Designing an antibody Fv against a COQ10 START domain protein

The target is a coenzyme Q-binding COQ10 START domain-containing protein from a SAR86 cluster bacterium: MPSNFNYEEFIAKDSKEVFELISNFEDYKNFLPGCTDSEILSRTKDYDIGRLNFNFFNKDYFIESRNSKMPTELNIKQLKGPFNSLDASWKVVEKDLGCLVIFSVEFNAPILLRPFMQQSLIDTFASKFISAFLKKVS

The starting antibody Fv: VH: DVQLQESGPSLVKPSQTLSLTCSVTGDSITRQSWSWIRKFPGNRLEYMGYVSSSGKAHYNPSLKSRISITRDTSKNQYYLDLNSVTTEDTATYYCANGLYEYWGQGTLVTVSA VL: DIVLTQSPATLSVTPGNSVSLSCRASQSDVNIVHWYQQKSHESPRLLIKYDLLLESGIPSRFRGRGRGTRFRLSINSVETEDFGMYFCQQDWNHQKTFGGGTKLEIK

Backbone model:
Amino acid sequence: MPSNFNYEEFIAKDSKEVFELISNFEDYKNFLPGCTDSEILSRTKDYDIGRLNFNFFNKDYFIESRNSKMPTELNIKQLKGPFNSLDASWKVVEKDLGCLVIFSVEFNAPILLRPFMQQSLIDTFASKFISAFLKKVS
Amino acid sequence: DVQLQESGPSLVKPSQTLSLTCSVTGDSITRQSWSWIRKFPGNRLEYMGYVSSSGKAHYNPSLKSRISITRDTSKNQYYLDLNSVTTEDTATYYCANGLYEYWGQGTLVTVSA
Amino acid sequence: DIVLTQSPATLSVTPGNSVSLSCRASQSDVNIVHWYQQKSHESPRLLIKYDLLLESGIPSRFRGRGRGTRFRLSINSVETEDFGMYFCQQDWNHQKTFGGGTKLEIK
Repeated sequence: MPSNFNYEEFIAKDSKEVFELISNFEDYKNFLPGCTDSEILSRTKDYDIGRLNFNFFNKDYFIESRNSKMPTELNIKQLKGPFNSLDASWKVVEKDLGCLVIFSVEFNAPILLRPFMQQSLIDTFASKFISAFLKKVS
Repeated sequence: DVQLQESGPSLVKPSQTLSLTCSVTGDSITRQSWSWIRKFPGNRLEYMGYVSSSGKAHYNPSLKSRISITRDTSKNQYYLDLNSVTTEDTATYYCANGLYEYWGQGTLVTVSA
Repeated sequence: DIVLTQSPATLSVTPGNSVSLSCRASQSDVNIVHWYQQKSHESPRLLIKYDLLLESGIPSRFRGRGRGTRFRLSINSVETEDFGMYFCQQDWNHQKTFGGGTKLEIK
């Protein structure tokens, strides 16, 4: 069964500025928990291919993804990584006096990762990632 | 519409440094990763190294003691330096982006006395 | 050292027939490859990335698949423009290697 996590929060800042900070994939190594490297491997007109390296509990993980960037939306689809599948999105919706930031992710974990896929652990890890992004945009 | 073009000498003497330039047009070299690949006589391809969008270089371990890849963002160029060459470094050298969607036309470099 | 073994080294085919080219990795860490074509006097051309993603402008008669450390490139109904060299390539942890290639030639 797929796992998911969804989050929304209002940010009292310009939506374009917030989206530029959230969608700067190469900066993720500077603030995401456990992220040791982030890079764009290639750019095309329609999407980029990116790579993120993580170290958690002295184990290295890599995710390579198709990143599709639209004016207010970033979609990230795993192409190579530790999950059977992973699809994430960021949306930033302009609002009066700020913007609404919307994050969602859906993924299927392999059997080897199943002990970490309890909803409480998913919520904990996702909250740490979200907190890092929120700190970046404040 | 990204284009890459290799330039440099076609003949290098053993023990010298092979130096090549890749000129990129159609996008800034800071926006993605850029690679050097070579093809030996006999159709064997070898990854040599790449420079990331942030300017960090990564090298094939077999070449790590002899290779340097750098870039000049103001000229939109990146470079290959291969030290202490031998006749076994005779190959066609290509530049390419990070996942090799775009390739230069290649330049043959012969190493001989 | 990660080795990609391509087989056969040469494959002769009559246009209109279908073929399958094989690529095998020496280590279980390698579970995805990319595929390239190189015709005489041309630069290599990316066909398929991440086992199965067809690059823009590549005909749908090309198809990739992978299971474990074994990978295949299929060409349905080979056309005369398909003759040339084919390479698989892996990219595990910044360590990129190419296979030795398969030459696809007219029978």

The site lies mostly on the target's strands. The heavy chain runs along target residues Asp37 to Arg43, while the light chain meets Tyr47, Ile49, Arg51, Glu64, Leu79 and Lys80. Numbering is sequential along each chain and follows no antibody scheme.

Every structure and binding change here is a computational prediction, not an observation. Each trial is compared with the parent, the best design up to that point.

Does light-chain asparagine 93 to threonine compromise binding?

Prediction: Yes, severely, so the parent stays. Asn93, in CDR-L3, only grazes target Phe62, yet the variant has no reliable pose. So faint a contact does not explain the loss.

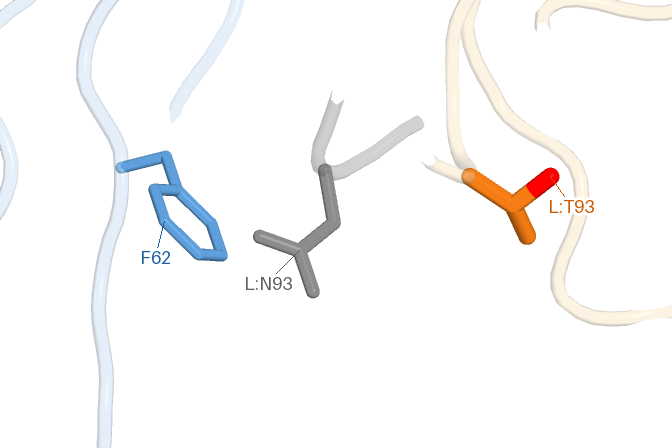
Light-chain asparagine 93 to threonine, overlaid on the parent's pose near Phe62, with the old side chain gray, the new one orange and the target blue. In every panel, a dashed line is a polar contact in that particular model; the text counts only contacts that most of the models share.

Does light-chain aspartate 91 to tyrosine make the antibody bind better?

Prediction: No, it binds worse and is set aside. Asp91, in CDR-L3, forms a salt bridge with target Arg51 near Glu64, and its backbone hydrogen-bonds to Lys80. The variant cannot be placed with confidence, perhaps because the ring is too bulky here.

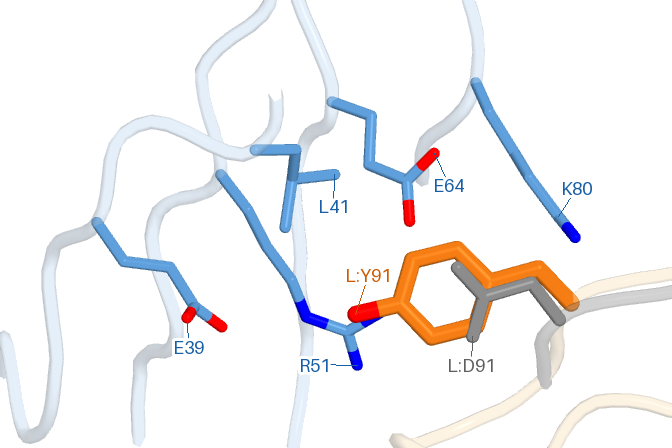
Light-chain aspartate 91 to tyrosine, with target Arg51, Glu64 and Lys80.

Does heavy-chain serine 33 to alanine strengthen or weaken the complex?

Prediction: It strengthens it, and the variant becomes the parent. This CDR-H1 residue gives up its side-chain hydrogen bond to the backbone of target Ile40 but still rests against Leu41. Its backbone pairing with Ile40 now extends to Leu41, suggesting that a small nonpolar side chain helps the backbones align.

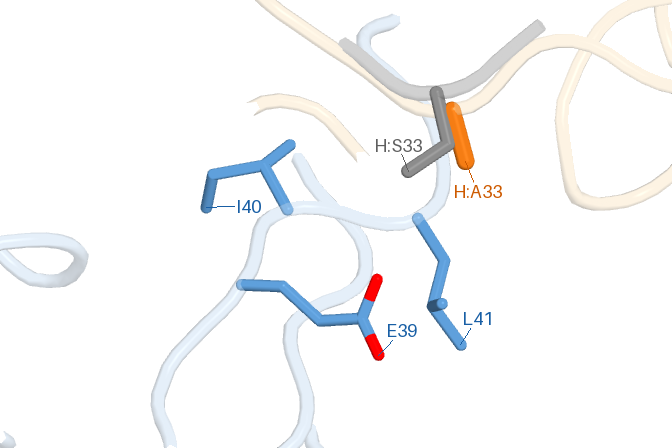
Heavy-chain serine 33 to alanine, with target Glu39, Ile40 and Leu41.

Which way does light-chain tyrosine 50 to phenylalanine shift affinity?

Prediction: Sharply downward, and the parent stands. Tyr50, in CDR-L2, lies against target Ile49, Glu64, Leu79 and Lys80 and hydrogen-bonds to Glu64. Phenylalanine lacks only the hydroxyl, yet no dependable pose emerges, so that hydrogen bond probably matters greatly.

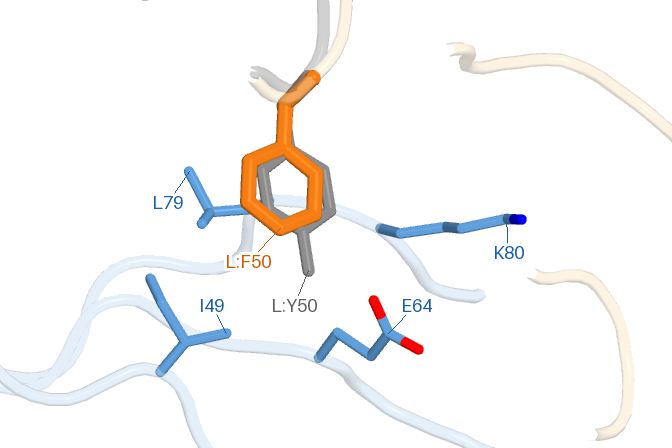
Light-chain tyrosine 50 to phenylalanine, with target Ile49, Glu64, Leu79 and Lys80.

Does light-chain isoleucine 32 to valine reduce affinity?

Prediction: No, affinity seems to increase, and valine is carried forward. Both side chains at this CDR-L1 position lean on target Lys80, while elsewhere light-chain His94 loses its hydrogen bond to target Arg51. These contacts leave the gain unexplained.

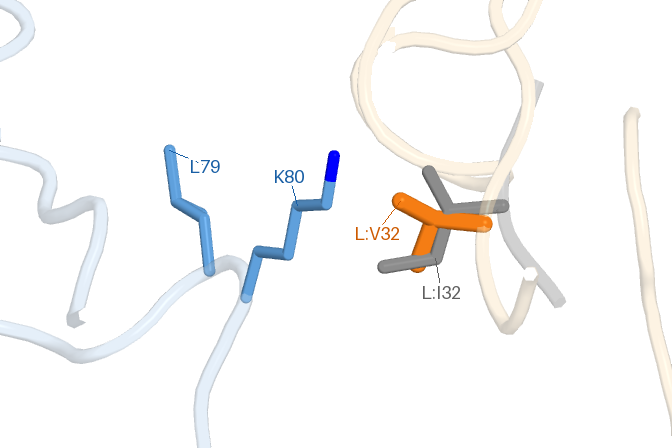
Light-chain isoleucine 32 to valine, with target Leu79 and Lys80.

Is heavy-chain aspartate 27 to glutamate good or bad for binding?

Prediction: Bad, so aspartate stays. Either acid at this CDR-H1 position merely brushes target Arg43. The extra length brings no salt bridge, and the contacts show no cause for the decline.

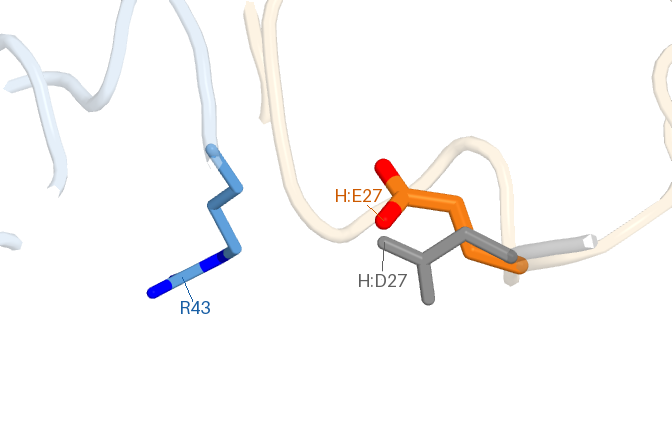
Heavy-chain aspartate 27 to glutamate, with target Arg43.

Does heavy-chain glutamine 32 to tyrosine compromise binding?

Prediction: Yes, badly, and it is dropped. Gln32, in CDR-H1, fits against target Ser42 and Arg43 and hydrogen-bonds to the Arg43 backbone. The variant has no trustworthy pose; a rigid ring probably cannot mimic the slender amide.

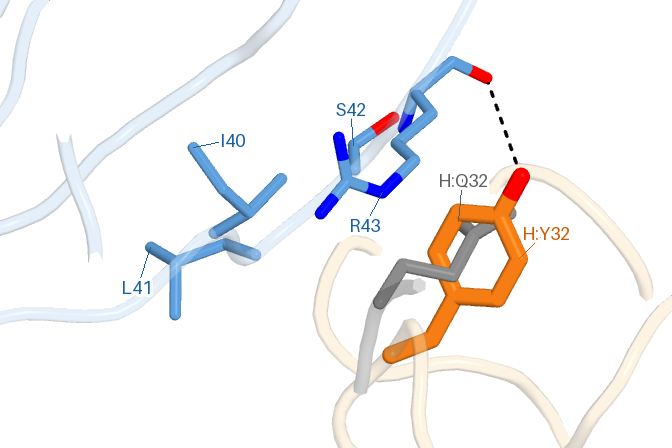
Heavy-chain glutamine 32 to tyrosine, with target residues Ile40 to Arg43.

Does heavy-chain leucine 99 to aspartate improve binding?

Prediction: No, it binds far worse, and leucine is retained. Leu99, in CDR-H3, nestles among target Leu41, Ser42 and Ile49. Aspartate leaves the pose uncertain, plausibly because burying a charge on this largely hydrophobic patch is costly.

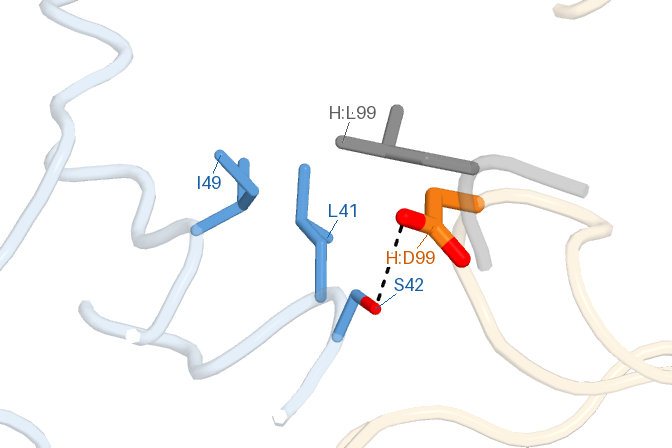
Heavy-chain leucine 99 to aspartate, with target Leu41, Ser42 and Ile49.

Is the complex stronger or weaker with heavy-chain glutamate 101 to lysine?

Prediction: Much weaker, so the parent is unchanged. Glu101, also in CDR-H3, hydrogen-bonds to target Ser42. Lysine cannot accept a hydrogen bond as a carboxylate does, which may be why no convincing pose appears.

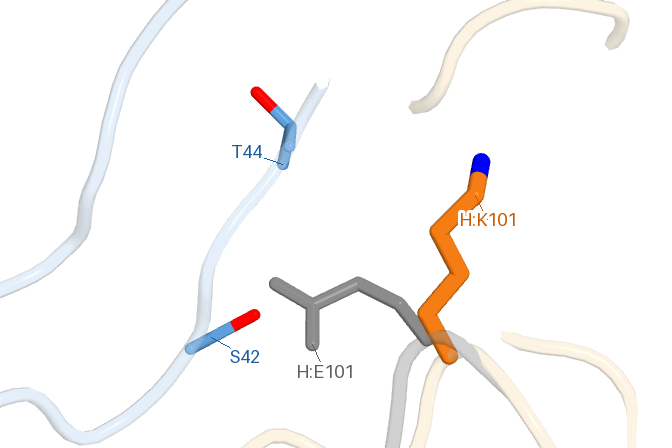
Heavy-chain glutamate 101 to lysine, with target Ser42 and Thr44.

In which direction does heavy-chain glutamate 101 to threonine move affinity?

Prediction: Steeply downward, and glutamate stays. Threonine hardly reaches target Ser42. Heavy-chain Gln32 gains contact with target Ile40, but heavy-chain Ala33 loses its backbone bond to Leu41. Taken with lysine, this suggests the position needs both reach and a hydrogen-bond acceptor.

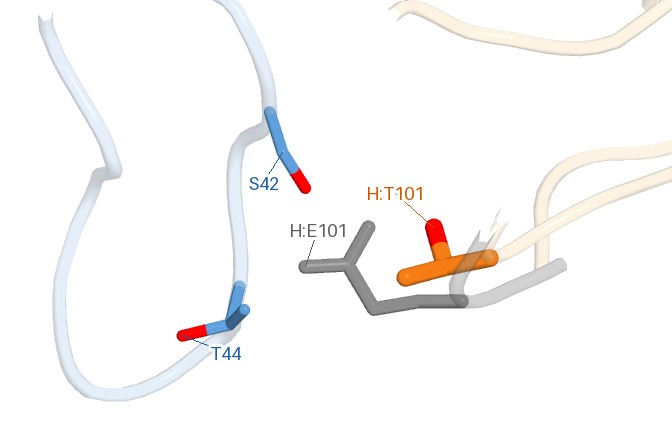
Heavy-chain glutamate 101 to threonine, with target Ser42 and Thr44.

Do heavy-chain tyrosine 102 to glutamine and light-chain lysine 49 to isoleucine together reduce affinity?

Prediction: Yes, affinity seems to fall greatly, and neither is kept. Tyr102, in CDR-H3, only skims target Arg43, whereas the framework residue Lys49 lies against target Tyr47 and hydrogen-bonds to it. Isoleucine cannot make that bond, but the variant has no reliable pose and neither substitution can be singled out.

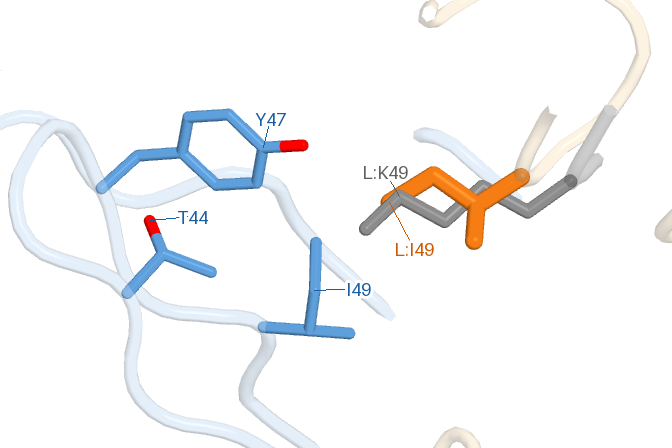
Light-chain lysine 49 to isoleucine, with target Thr44, Tyr47 and Ile49.

Is pairing light-chain lysine 49 to serine with light-chain tyrosine 50 to leucine good or bad for binding?

Prediction: Very bad, and the parent remains. Serine is probably too short to replace lysine at target Tyr47, and leucine, like phenylalanine earlier, has no hydroxyl for Glu64. The pose is uncertain, and the blame cannot be apportioned.

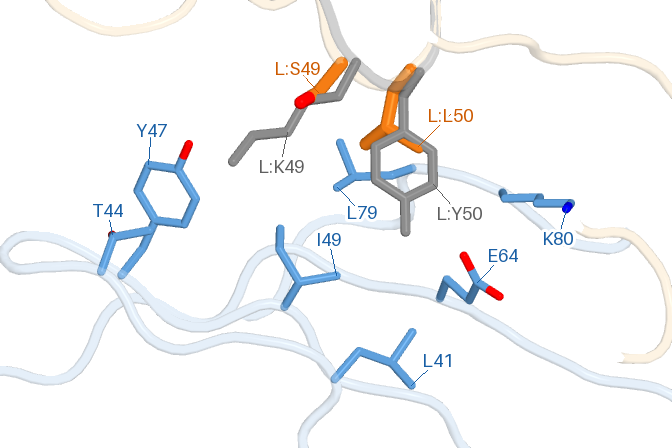
Light-chain lysine 49 to serine and tyrosine 50 to leucine, overlaid on the parent's pose near target Tyr47, Ile49, Glu64, Leu79 and Lys80.

Does light-chain aspartate 91 to proline compromise binding?

Prediction: No, binding is about the same, and aspartate is kept. In this parent, Asp91 shows no salt bridge, but it sits near the like charge of target Glu64 and its backbone hydrogen-bonds to Lys80. Proline removes the charge and only grazes Lys80.

Meanwhile, light-chain Asn31 gains a hydrogen bond to Lys80 and light-chain Trp92 settles against it, though light-chain Lys49 loses its packing with target Tyr47. These shifts may cancel. Set beside tyrosine, proline suggests that size matters more than charge here.

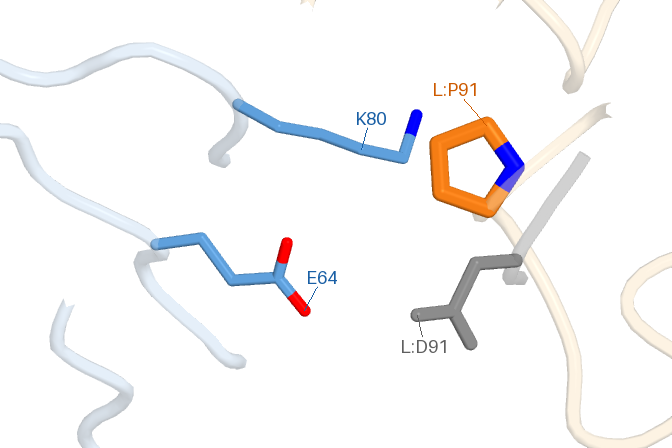
Light-chain aspartate 91 to proline, with target Glu64 and Lys80.

Does light-chain histidine 94 to arginine make the antibody bind better?

Prediction: Yes, binding goes up, and this becomes the parent. His94, in CDR-L3, simply rests on target Arg51. Arginine forms salt bridges with target Asp37 and Glu39, which probably outweigh its closeness to the positive Arg51. Light-chain Asn93 also settles onto target Phe62, while light-chain Lys49 loses its packing with Tyr47.

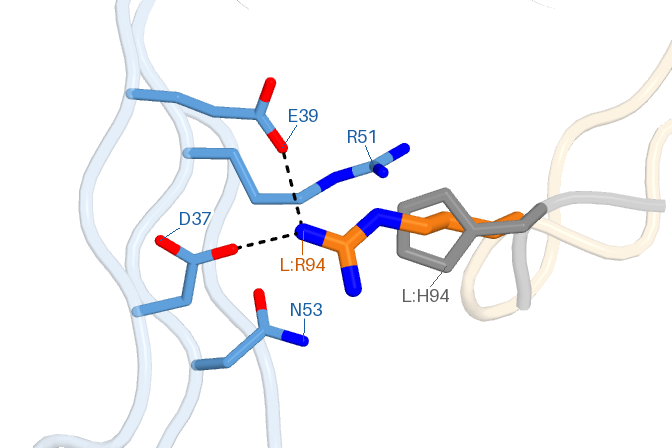
Light-chain histidine 94 to arginine, with target Asp37, Glu39, Arg51 and Asn53.

Do heavy-chain serine 53 to aspartate and heavy-chain histidine 58 to tyrosine together strengthen or weaken the complex?

Prediction: They strengthen it, and both CDR-H2 substitutions are kept. Asp53 trades serine's hydrogen bond with target Glu26 for one to the Ile40 backbone and fits against Glu39 and Ile40, despite the like charges of Glu26 and Glu39. Tyr58 hydrogen-bonds to target Asp37, which histidine scarcely reached. Heavy-chain Leu99 loses contact with target Leu41. The new bonds may explain the gain, but neither substitution is tested alone.

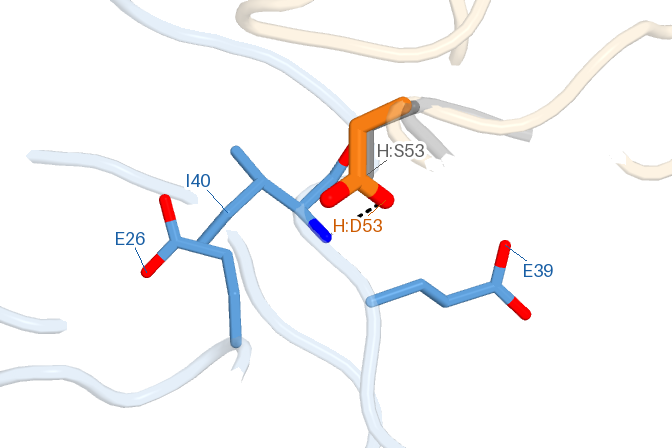
Heavy-chain serine 53 to aspartate, with target Glu26, Glu39 and Ile40.

The best design overall carries heavy-chain Ala33, Asp53 and Tyr58 with light-chain Val32 and Arg94. It has a confidently modelled interface and is predicted to bind far better than the start.

Its sequences are: VH: DVQLQESGPSLVKPSQTLSLTCSVTGDSITRQAWSWIRKFPGNRLEYMGYVSDSGKAYYNPSLKSRISITRDTSKNQYYLDLNSVTTEDTATYYCANGLYEYWGQGTLVTVSA VL: DIVLTQSPATLSVTPGNSVSLSCRASQSDVNVVHWYQQKSHESPRLLIKYDLLLESGIPSRFRGRGRGTRFRLSINSVETEDFGMYFCQQDWNRQKTFGGGTKLEIK

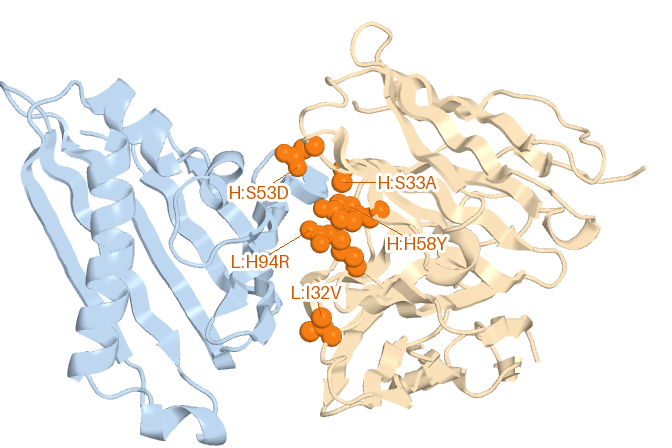
The final complex, with the target pale blue, the antibody pale orange and the substituted side chains as orange spheres.

What does this target want from a binder? Along its Ile40 to Arg43 stretch, the predictions favor backbone pairing from heavy-chain Gly98 and a small Ala33, a slim amide at heavy-chain 32, hydrophobic leucine at heavy-chain 99, and a long acceptor for Ser42 at heavy-chain 101.

Toward target Asp37 and Glu39, they favor a long positive side chain at light-chain 94. Heavy-chain Asp53 and Tyr58 are supported only as a pair. Around target Glu64 and Lys80, they favor tyrosine with its hydroxyl at light-chain 50, valine at light-chain 32 and a compact residue at light-chain 91. Light-chain Lys49 seems worth keeping for target Tyr47, though it is never changed alone.

The predictions argue against large rings at heavy-chain 32 or light-chain 91, an acid at heavy-chain 99, and giving up the hydrogen bonds to target Ser42 or Glu64. They also caution against assuming that lightly touching residues, such as light-chain Asn93 and heavy-chain Asp27, are free to change.